A tryptophan on a strand, with an arginine nearby, marked one end of the binding site on this bacterial NUDIX domain-containing protein. From there the site ran across loops and strands to a helical stretch bearing both hydrophobic and acidic side chains.

The target sequence was: MAAEQTSEKIYIVDAENRPVAVMDAEQVHRQRLWHRGVLLILLDRSGRLVLRRLGKNHPLHPSRWDLTGSGHVLWHEASEEAAWRYLPMAARTAGPALFHRCTMHEGVGTGLEIVDVFHAHIPDPVAGTLARDTDYLLVDQDELHALATSYADQLTPALLDVWRNSPDTLSS

The starting design was a 78-residue minibinder: SLEELMAETARTIATLKEVRKKDPDAAKELLAQAKDAAKKLQAMADGIDLDNYDEKFDMNEKEILPIKVKIVVWESKQ

In silico complex, binder last:
């Protein structure tokens, strides 16, 4: 059962996003090797973006607002499967379709990731549930701009990087 | 009370949307009221005991920040 106790095993990839090895994520970061990531962008019917608050004990960016989900693609899974793992429970039970929006090759915030970006559109009942949840915030594009320009210290570097460099990925 | 202040602030921001086109002077006054309410909310959050850190944190990040963001948006539309 040692493999089940290992945190994350991920693919190391080459410049063409082809897998070349499997390694623990900690070692991948220590050796500064290219790997796969995923971003999940949740949008409601009005085009509001769903943000998720990181916990106060988050090791890198405690308490900052982030995209709904970001993380590694595990070995043995497709990037769409990884994106599914980041759906909030309320959204997951509604079964939204995931749409591949693009692949970003220059990394997000921390670098050294080839990142598949997925969109999911949530129905109004799910948006209402998330809006009442203290760990979520729904913002329109004007509000996102205000956050990024006047309250940037409240956002994760990854969210700011996407906003600055790939803003079209944050809207429909 | 906190609930009363938050409710009043939300109504003020919602009213700004309706008033802006019809009565710019009233909209300026409503924006000033929303700014004052946000300062009062921030002062209340600042006064929450550190023993109640989660309450203080939720107040700042879920209640106050969205209000401040909406104020910035409305200022940019003036």
């Amino acid at each position: 059962m040692a493999a089940e106790q290992t945190s994350e095993k991920i693919y190391i990839v080459d410049a063409e996003n082809r897998p070349v090895a499997v390694m623990d994520a900690e070692q991948v970061h220590r050796q500064r090797l290219w790997h796969r990531g995923v971003l999940l962008i949740l949008l409601d019917r009005s085009g509001r973006l769903v943000l998720r608050r990181l916990g106060k004990n988050h090791p890198l960016h405690p308490s900052r607002w982030d995209l709904t989900g970001s993380g590694h693609v595990l070995w043995h899974e497709a990037s769409e499967e990884a994106a599914w793992r980041y759906l909030p429970m309320a959204a997951r039970t509604a079964g939204p379709a995931l749409f591949h929006r693009c692949t970003m090759h220059e990394g997000v915030g921390t670098g050294l990731e080839i990142v598949d970006v997925f969109h999911a559109h949530i129905p109004d009942p799910v948006a209402g549930t998330l809006a009442r949840d203290t760990d979520y915030l729904l913002v329109d594009q004007d509000e996102l701009h205000a956050l990024a320009t006047s309250y940037a210290d409240q956002l994760t570097p990854a969210l700011l990087d996407v906003w600055r460099n790939s803003p079209d990925t944050l809207s429909s | 009370s906190l609930e009363e202040l938050m409710a009043e602030t939300a109504r003020t921001i919602a009213t700004l949307k309706e008033v802006r086109k019809k009565d710019p002077d009233a909209a300026k006054e409503l924006l000033a009221q929303a700014k004052d309410a946000a300062k009062k909310l921030q002062a209340m959050a600042d006064g929450i005991d550190l023993d109640n850190y989660d309450e203080k944190f939720d107040m700042n990040e879920k209640e106050i920040l969205p209000i401040k963001v909406k104020i910035v948006v409305w200022e940019s539309k003036q």

All structures and outcomes described here came from computational prediction rather than measurement, and real binding may differ.

The binder met the target with its third helix. The early part of that helix faced the target's Arg53, Lys56 and Trp65, the middle crossed the segment from Ala131 to Leu137, and the end lay along Asp142 to Gln154. Each variant was made from the best design so far, the baseline, and compared with it.

The first substitution, K62V, replaced a binder lysine that hydrogen-bonded to the backbone of the target's Ala131, Asp133 and Tyr136 and rested against Thr134. Carrying K62V, the design was predicted to bind far more weakly than the baseline. It could not be placed reliably on the target. Valine was probably too short to reach this segment, and its branched side chain also suits a helix poorly.

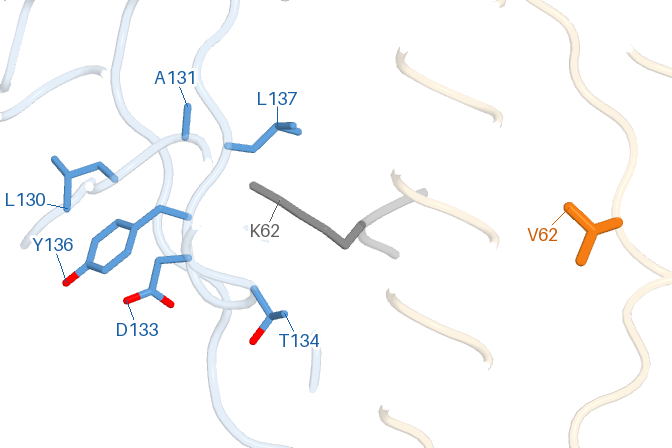
K62V laid onto the earlier design's pose, with the old side chain gray, the new one orange and target residues, including Ala131, Asp133 and Tyr136, blue. In every panel, a dashed line is a polar contact in that particular model; the text counts only contacts that most of the models share.

L65Y changed the binder leucine that sat against the target's Leu147, Tyr151 and Gln154. Predicted binding was greatly weakened, and no dependable pose emerged. A longer, rigid ring with a polar tip may not have fitted the space that leucine filled.

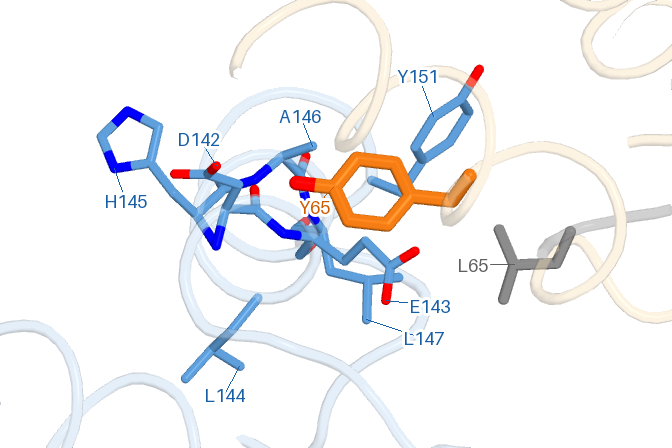
L65Y superimposed on the earlier pose, near target Glu143, Leu147 and Tyr151.

D54A removed the carboxylate with which the binder's Asp54 formed a salt bridge to the target's Lys56. The D54A variant showed far poorer computed binding, with no settled placement. Since alanine is comfortable in a helix, the lost charge seemed a likelier cause than damage to the fold.

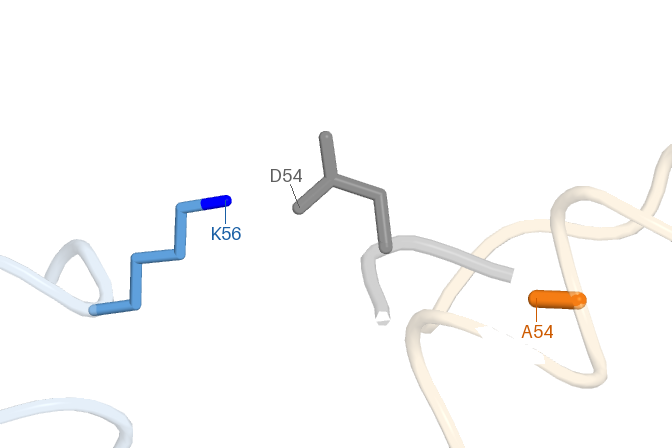
D54A on the earlier pose, beside target Lys56.

D54V put a larger hydrophobic residue in place of that same partner of Lys56. On the target, this was modelled as a severe impairment, and the pose was again uncertain. Neither replacement could pair with the lysine, which suggested that the starting design relied on an acid here.

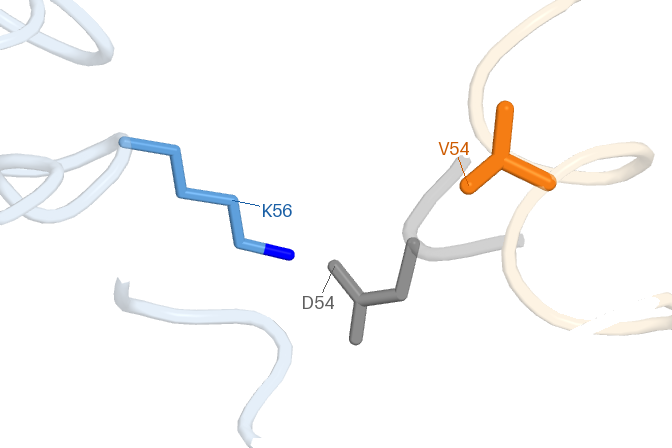
D54V overlaid on the earlier pose, with target Lys56.

P66M replaced a proline within the binder's third helix that touched the target's Leu137. With methionine there, the design was expected to bind far more strongly, and it became the baseline. Met66 kept the Leu137 contact and extended to Val139 and Glu143. It probably covered this largely hydrophobic patch better while restoring the backbone hydrogen bond that proline denies a helix.

The surrounding contacts shifted too. The binder's Asp58 gained a backbone hydrogen bond with the target's Arg53, while its Met59 met Thr134 and its Lys62 met Trp65. The binder's Phe57 left Arg53 and Ser63, and its Asp54 lost the salt bridge to Lys56, so that pairing was evidently dispensable in this arrangement.

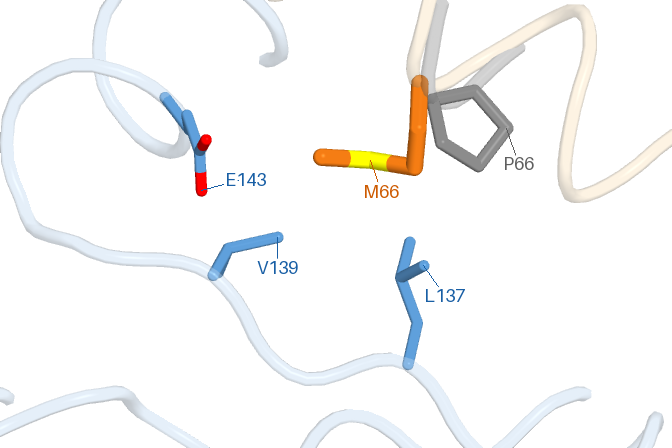
P66M with target Leu137, Val139 and Glu143.

K68Q, made with Met66 in place, neutralized a binder lysine lying against the target's Tyr151. Predicted binding was essentially unchanged, and the substitution was not kept. Gln68 lay against the same ring, and the binder's Asp58 gained a salt bridge to Arg53. The tyrosine contact apparently did not require a charge.

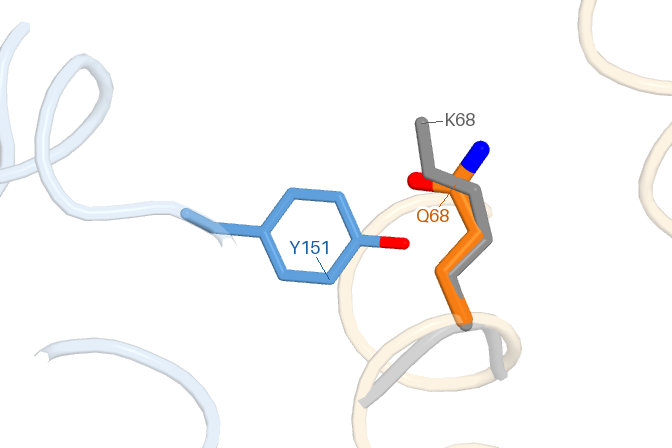
K68Q beside target Tyr151.

E55R reversed the charge of a binder glutamate that touched the target's Thr134. The variant showed much poorer modelled binding. Yet Arg55 hydrogen-bonded to Thr134 and formed a salt bridge with the target's Asp135, and the binder's Asp58 paired with Arg53. These favorable-looking contacts did not explain the loss.

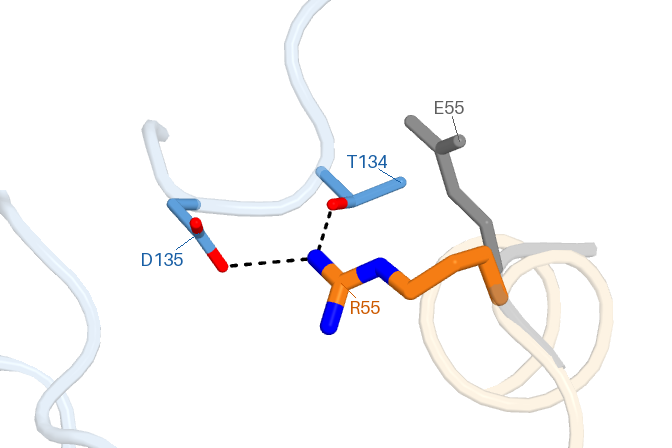
E55R with target Thr134 and Asp135.

V69I slightly enlarged the binder valine nestled among the target's Glu143, Leu147 and Tyr151. The prediction was a wash, so valine stayed. Isoleucine touched the same residues, while the binder's Glu55 gained a hydrogen bond to Thr134 and its Lys77 lost the salt bridge to Asp142. The extra carbon found no new partner.

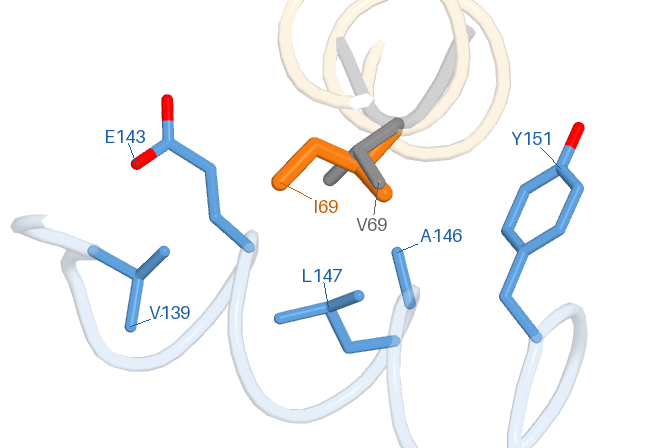
V69I among target Val139, Glu143, Leu147 and Tyr151.

K62M changed the binder lysine that now lay against the target's Trp65 and Leu137 while still bonding to the backbone of Ala131, Asp133 and Tyr136. Carrying K62M, the design was predicted to bind about as well as the baseline, which was retained. Met62 gave up those hydrogen bonds and touched Trp65 and Thr134, and the binder's Asp58 traded its hydrogen bond with Arg53 for simple contact. Set beside the earlier valine, this suggested that length and flexibility mattered more than charge, although the two were tried on different baselines.

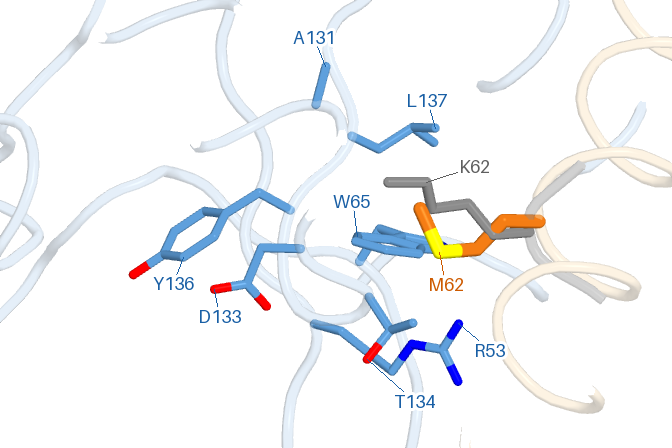
K62M with target Trp65, Thr134 and neighboring residues.

K77N shortened the lysine near the binder's C-terminus that formed a salt bridge with the target's Asp142. Computed binding stayed about level, and lysine was kept. Asn77 made no lasting contact with the target, while the binder's Asp58 gained a salt bridge to Arg53. An ion pair at the rim, where water competes for both charges, may have been worth little.

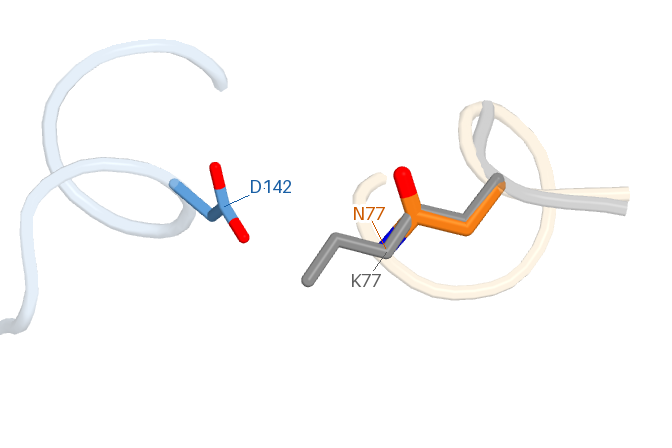
K77N near target Asp142.

E75K reversed the charge of a binder glutamate that had no persistent contact with the target. The E75K variant showed better predicted binding, making P66M+E75K the baseline. Lys75 did not engage the target either, but further back along the helix the binder's Asp58 and Glu61 both gained salt bridges to Arg53. The benefit was presumably indirect, perhaps through a more favorable overall charge near the target's acidic helix or altered interactions within the binder.

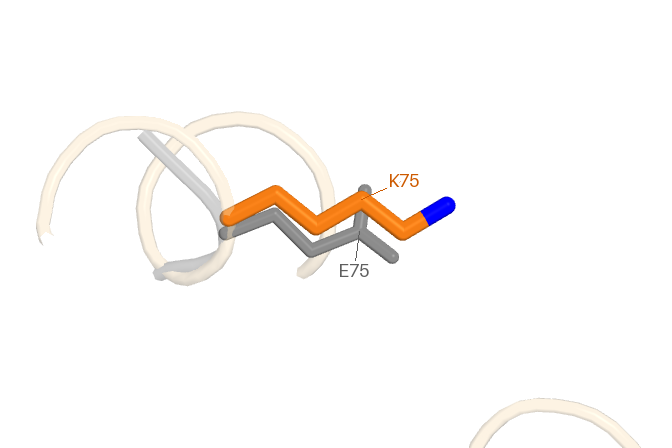
E75K, with no target residue close enough to be drawn.

M66F put an aromatic ring in place of the binder methionine spanning the target's Leu137, Val139 and Glu143. This was computed to be a large impairment. Phe66 kept Leu137 and Glu143 but lost Val139, and the binder's Val72 came away from Ser150, although its Lys62 picked up Thr134. Like proline, phenylalanine missed Val139, so the patch seemed to favor a side chain that could both extend and bend.

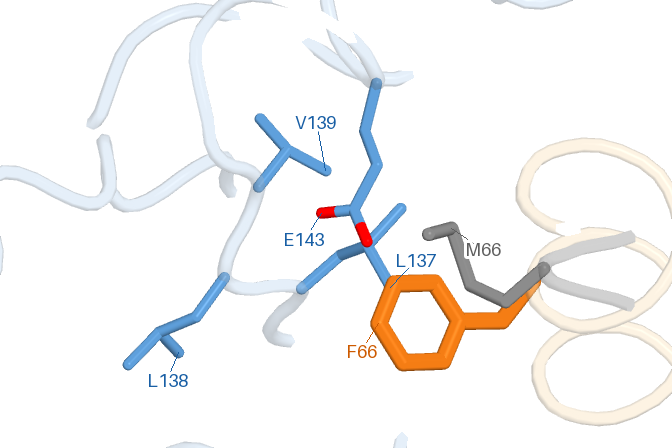
M66F against the target's Leu137, Val139 and Glu143.

K62W introduced the bulkiest side chain where the binder's lysine reached past Trp65 and Leu137 to the target backbone. With this substitution, the design was expected to be a far weaker binder than the baseline. No trustworthy pose was found. The broad, rigid indole probably could not follow the path open to slender lysine or methionine.

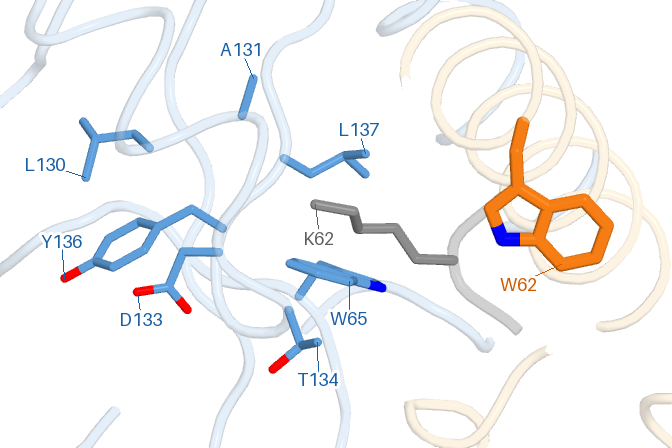
K62W laid onto the earlier pose, among target Trp65, Ala131, Tyr136 and Leu137.

V69I was then tried with Lys75 present, the binder's valine still touching the target's Glu143, Leu147 and Tyr151. Predicted binding was sharply weakened. Ile69 kept those partners, and the binder's Lys62 and Leu65 added contacts with the target's Tyr136 and Trp65, respectively, so the contacts offered no explanation. A substitution that had been neutral on one baseline could not be assumed neutral on another.

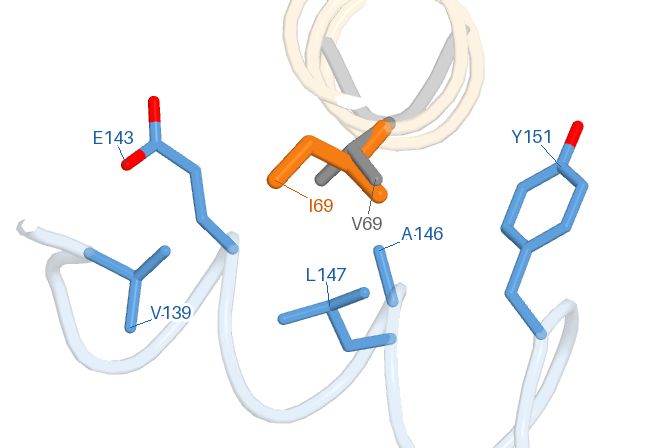
V69I in the Lys75 design, with target Glu143, Ala146, Leu147 and Tyr151.

V72P replaced the binder valine resting on the target's Ala146 and Ser150. The variant showed far poorer modelled binding and could not be positioned with any certainty. Proline probably distorted the helix where it had to lie along the target, in keeping with the gain on removing Pro66.

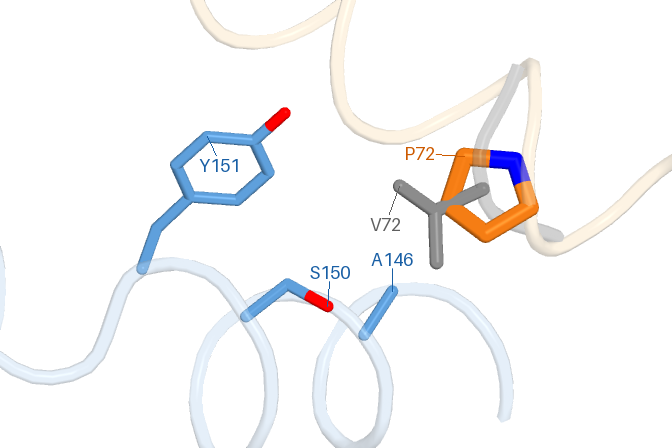
V72P superimposed on the earlier pose, near target Ala146, Ser150 and Tyr151.

E55Q took the charge from a binder glutamate that by now only grazed the target's Thr134. The predicted effect was negligible, and the baseline stood. Gln55 brushed Thr134 just as lightly. The earlier penalty for arginine therefore seemed to reflect its bulk or positive charge more than any need for an acid.

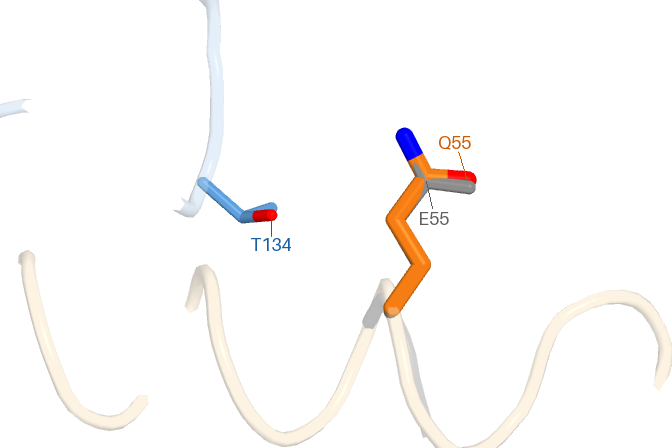
E55Q beside target Thr134.

K62R exchanged the binder's lysine, with its hydrogen bonds to the target backbone, for another long, basic residue. Carrying K62R, the design was predicted to bind much like the baseline, and lysine stayed. Arg62 lay against Trp65 and Leu137 and bonded to the backbone of Ala131, Asp133 and Tyr136, just as lysine had. A flexible stem with a hydrogen-bonding tip apparently served equally in either form.

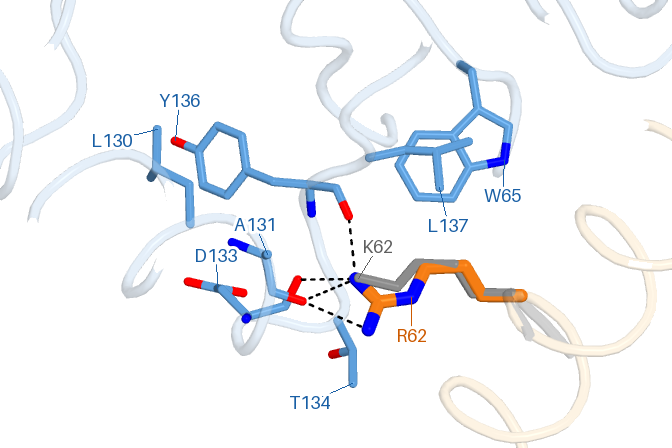
K62R with target Trp65, Ala131, Asp133, Tyr136 and Leu137.

D58N neutralized the binder aspartate that formed salt bridges with the target's Arg53 and Lys56. Computed binding was about the same, and the substitution was not carried forward. Asn58 made a backbone hydrogen bond with Arg53 in place of the ion pairs. A polar contact may have been enough, particularly with the binder's Glu61 still paired to that arginine.

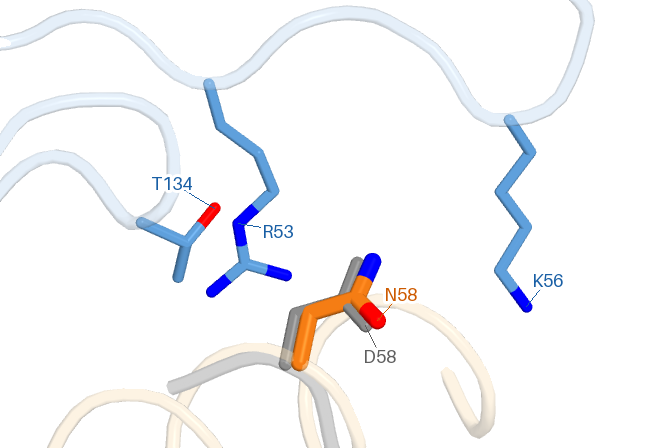
D58N near target Arg53, Lys56 and Thr134.

The best design overall was P66M+E75K, predicted to bind far better than the starting design. Its sequence was: SLEELMAETARTIATLKEVRKKDPDAAKELLAQAKDAAKKLQAMADGIDLDNYDEKFDMNEKEILMIKVKIVVWKSKQ

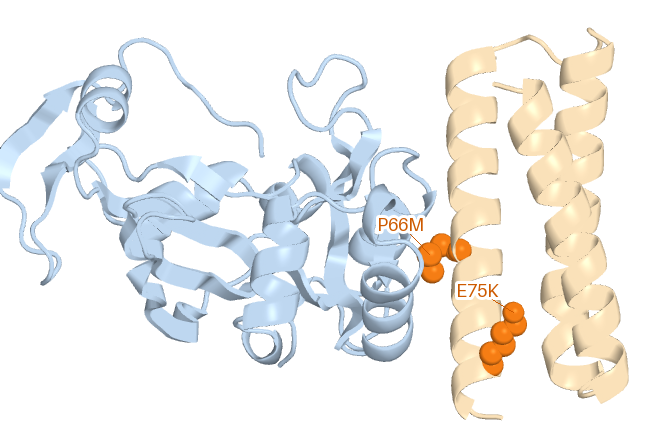
The whole final complex, with the target pale blue, the binder pale orange and the side chains changed by P66M+E75K as orange spheres.

Taken together, the predictions favored an unbroken helix with a closely fitted hydrophobic center. Flexible Met66, which brought the largest gain, covered the target's Leu137 and Val139. The binder's Leu65 and Val69 lay on Leu147 and Tyr151, and its Val72 and Val73 continued along the target's helix. Position 62 called for a long, flexible side chain beside the target's Trp65: lysine and arginine both reached the backbone of Ala131, Asp133 and Tyr136, though methionine did about as well without those bonds.

Around that center, the favored design matched the target's charges, with Asp58 and Glu61 facing the basic patch of Arg53 and Lys56, and Lys70 and Lys77 facing Glu143 and Asp142. Neutral polar residues were tolerated singly at binder positions 55, 58, 68 and 77, and lysine was preferred to glutamate at 75 despite making no steady contact. The predictions disfavored proline in the binding helix, aromatic replacements at 62, 65 and 66, valine at 62, arginine at 55 and, at least in the starting design, alanine or valine at 54. Valine was the safer choice at 69, where even one added carbon was neutral at best.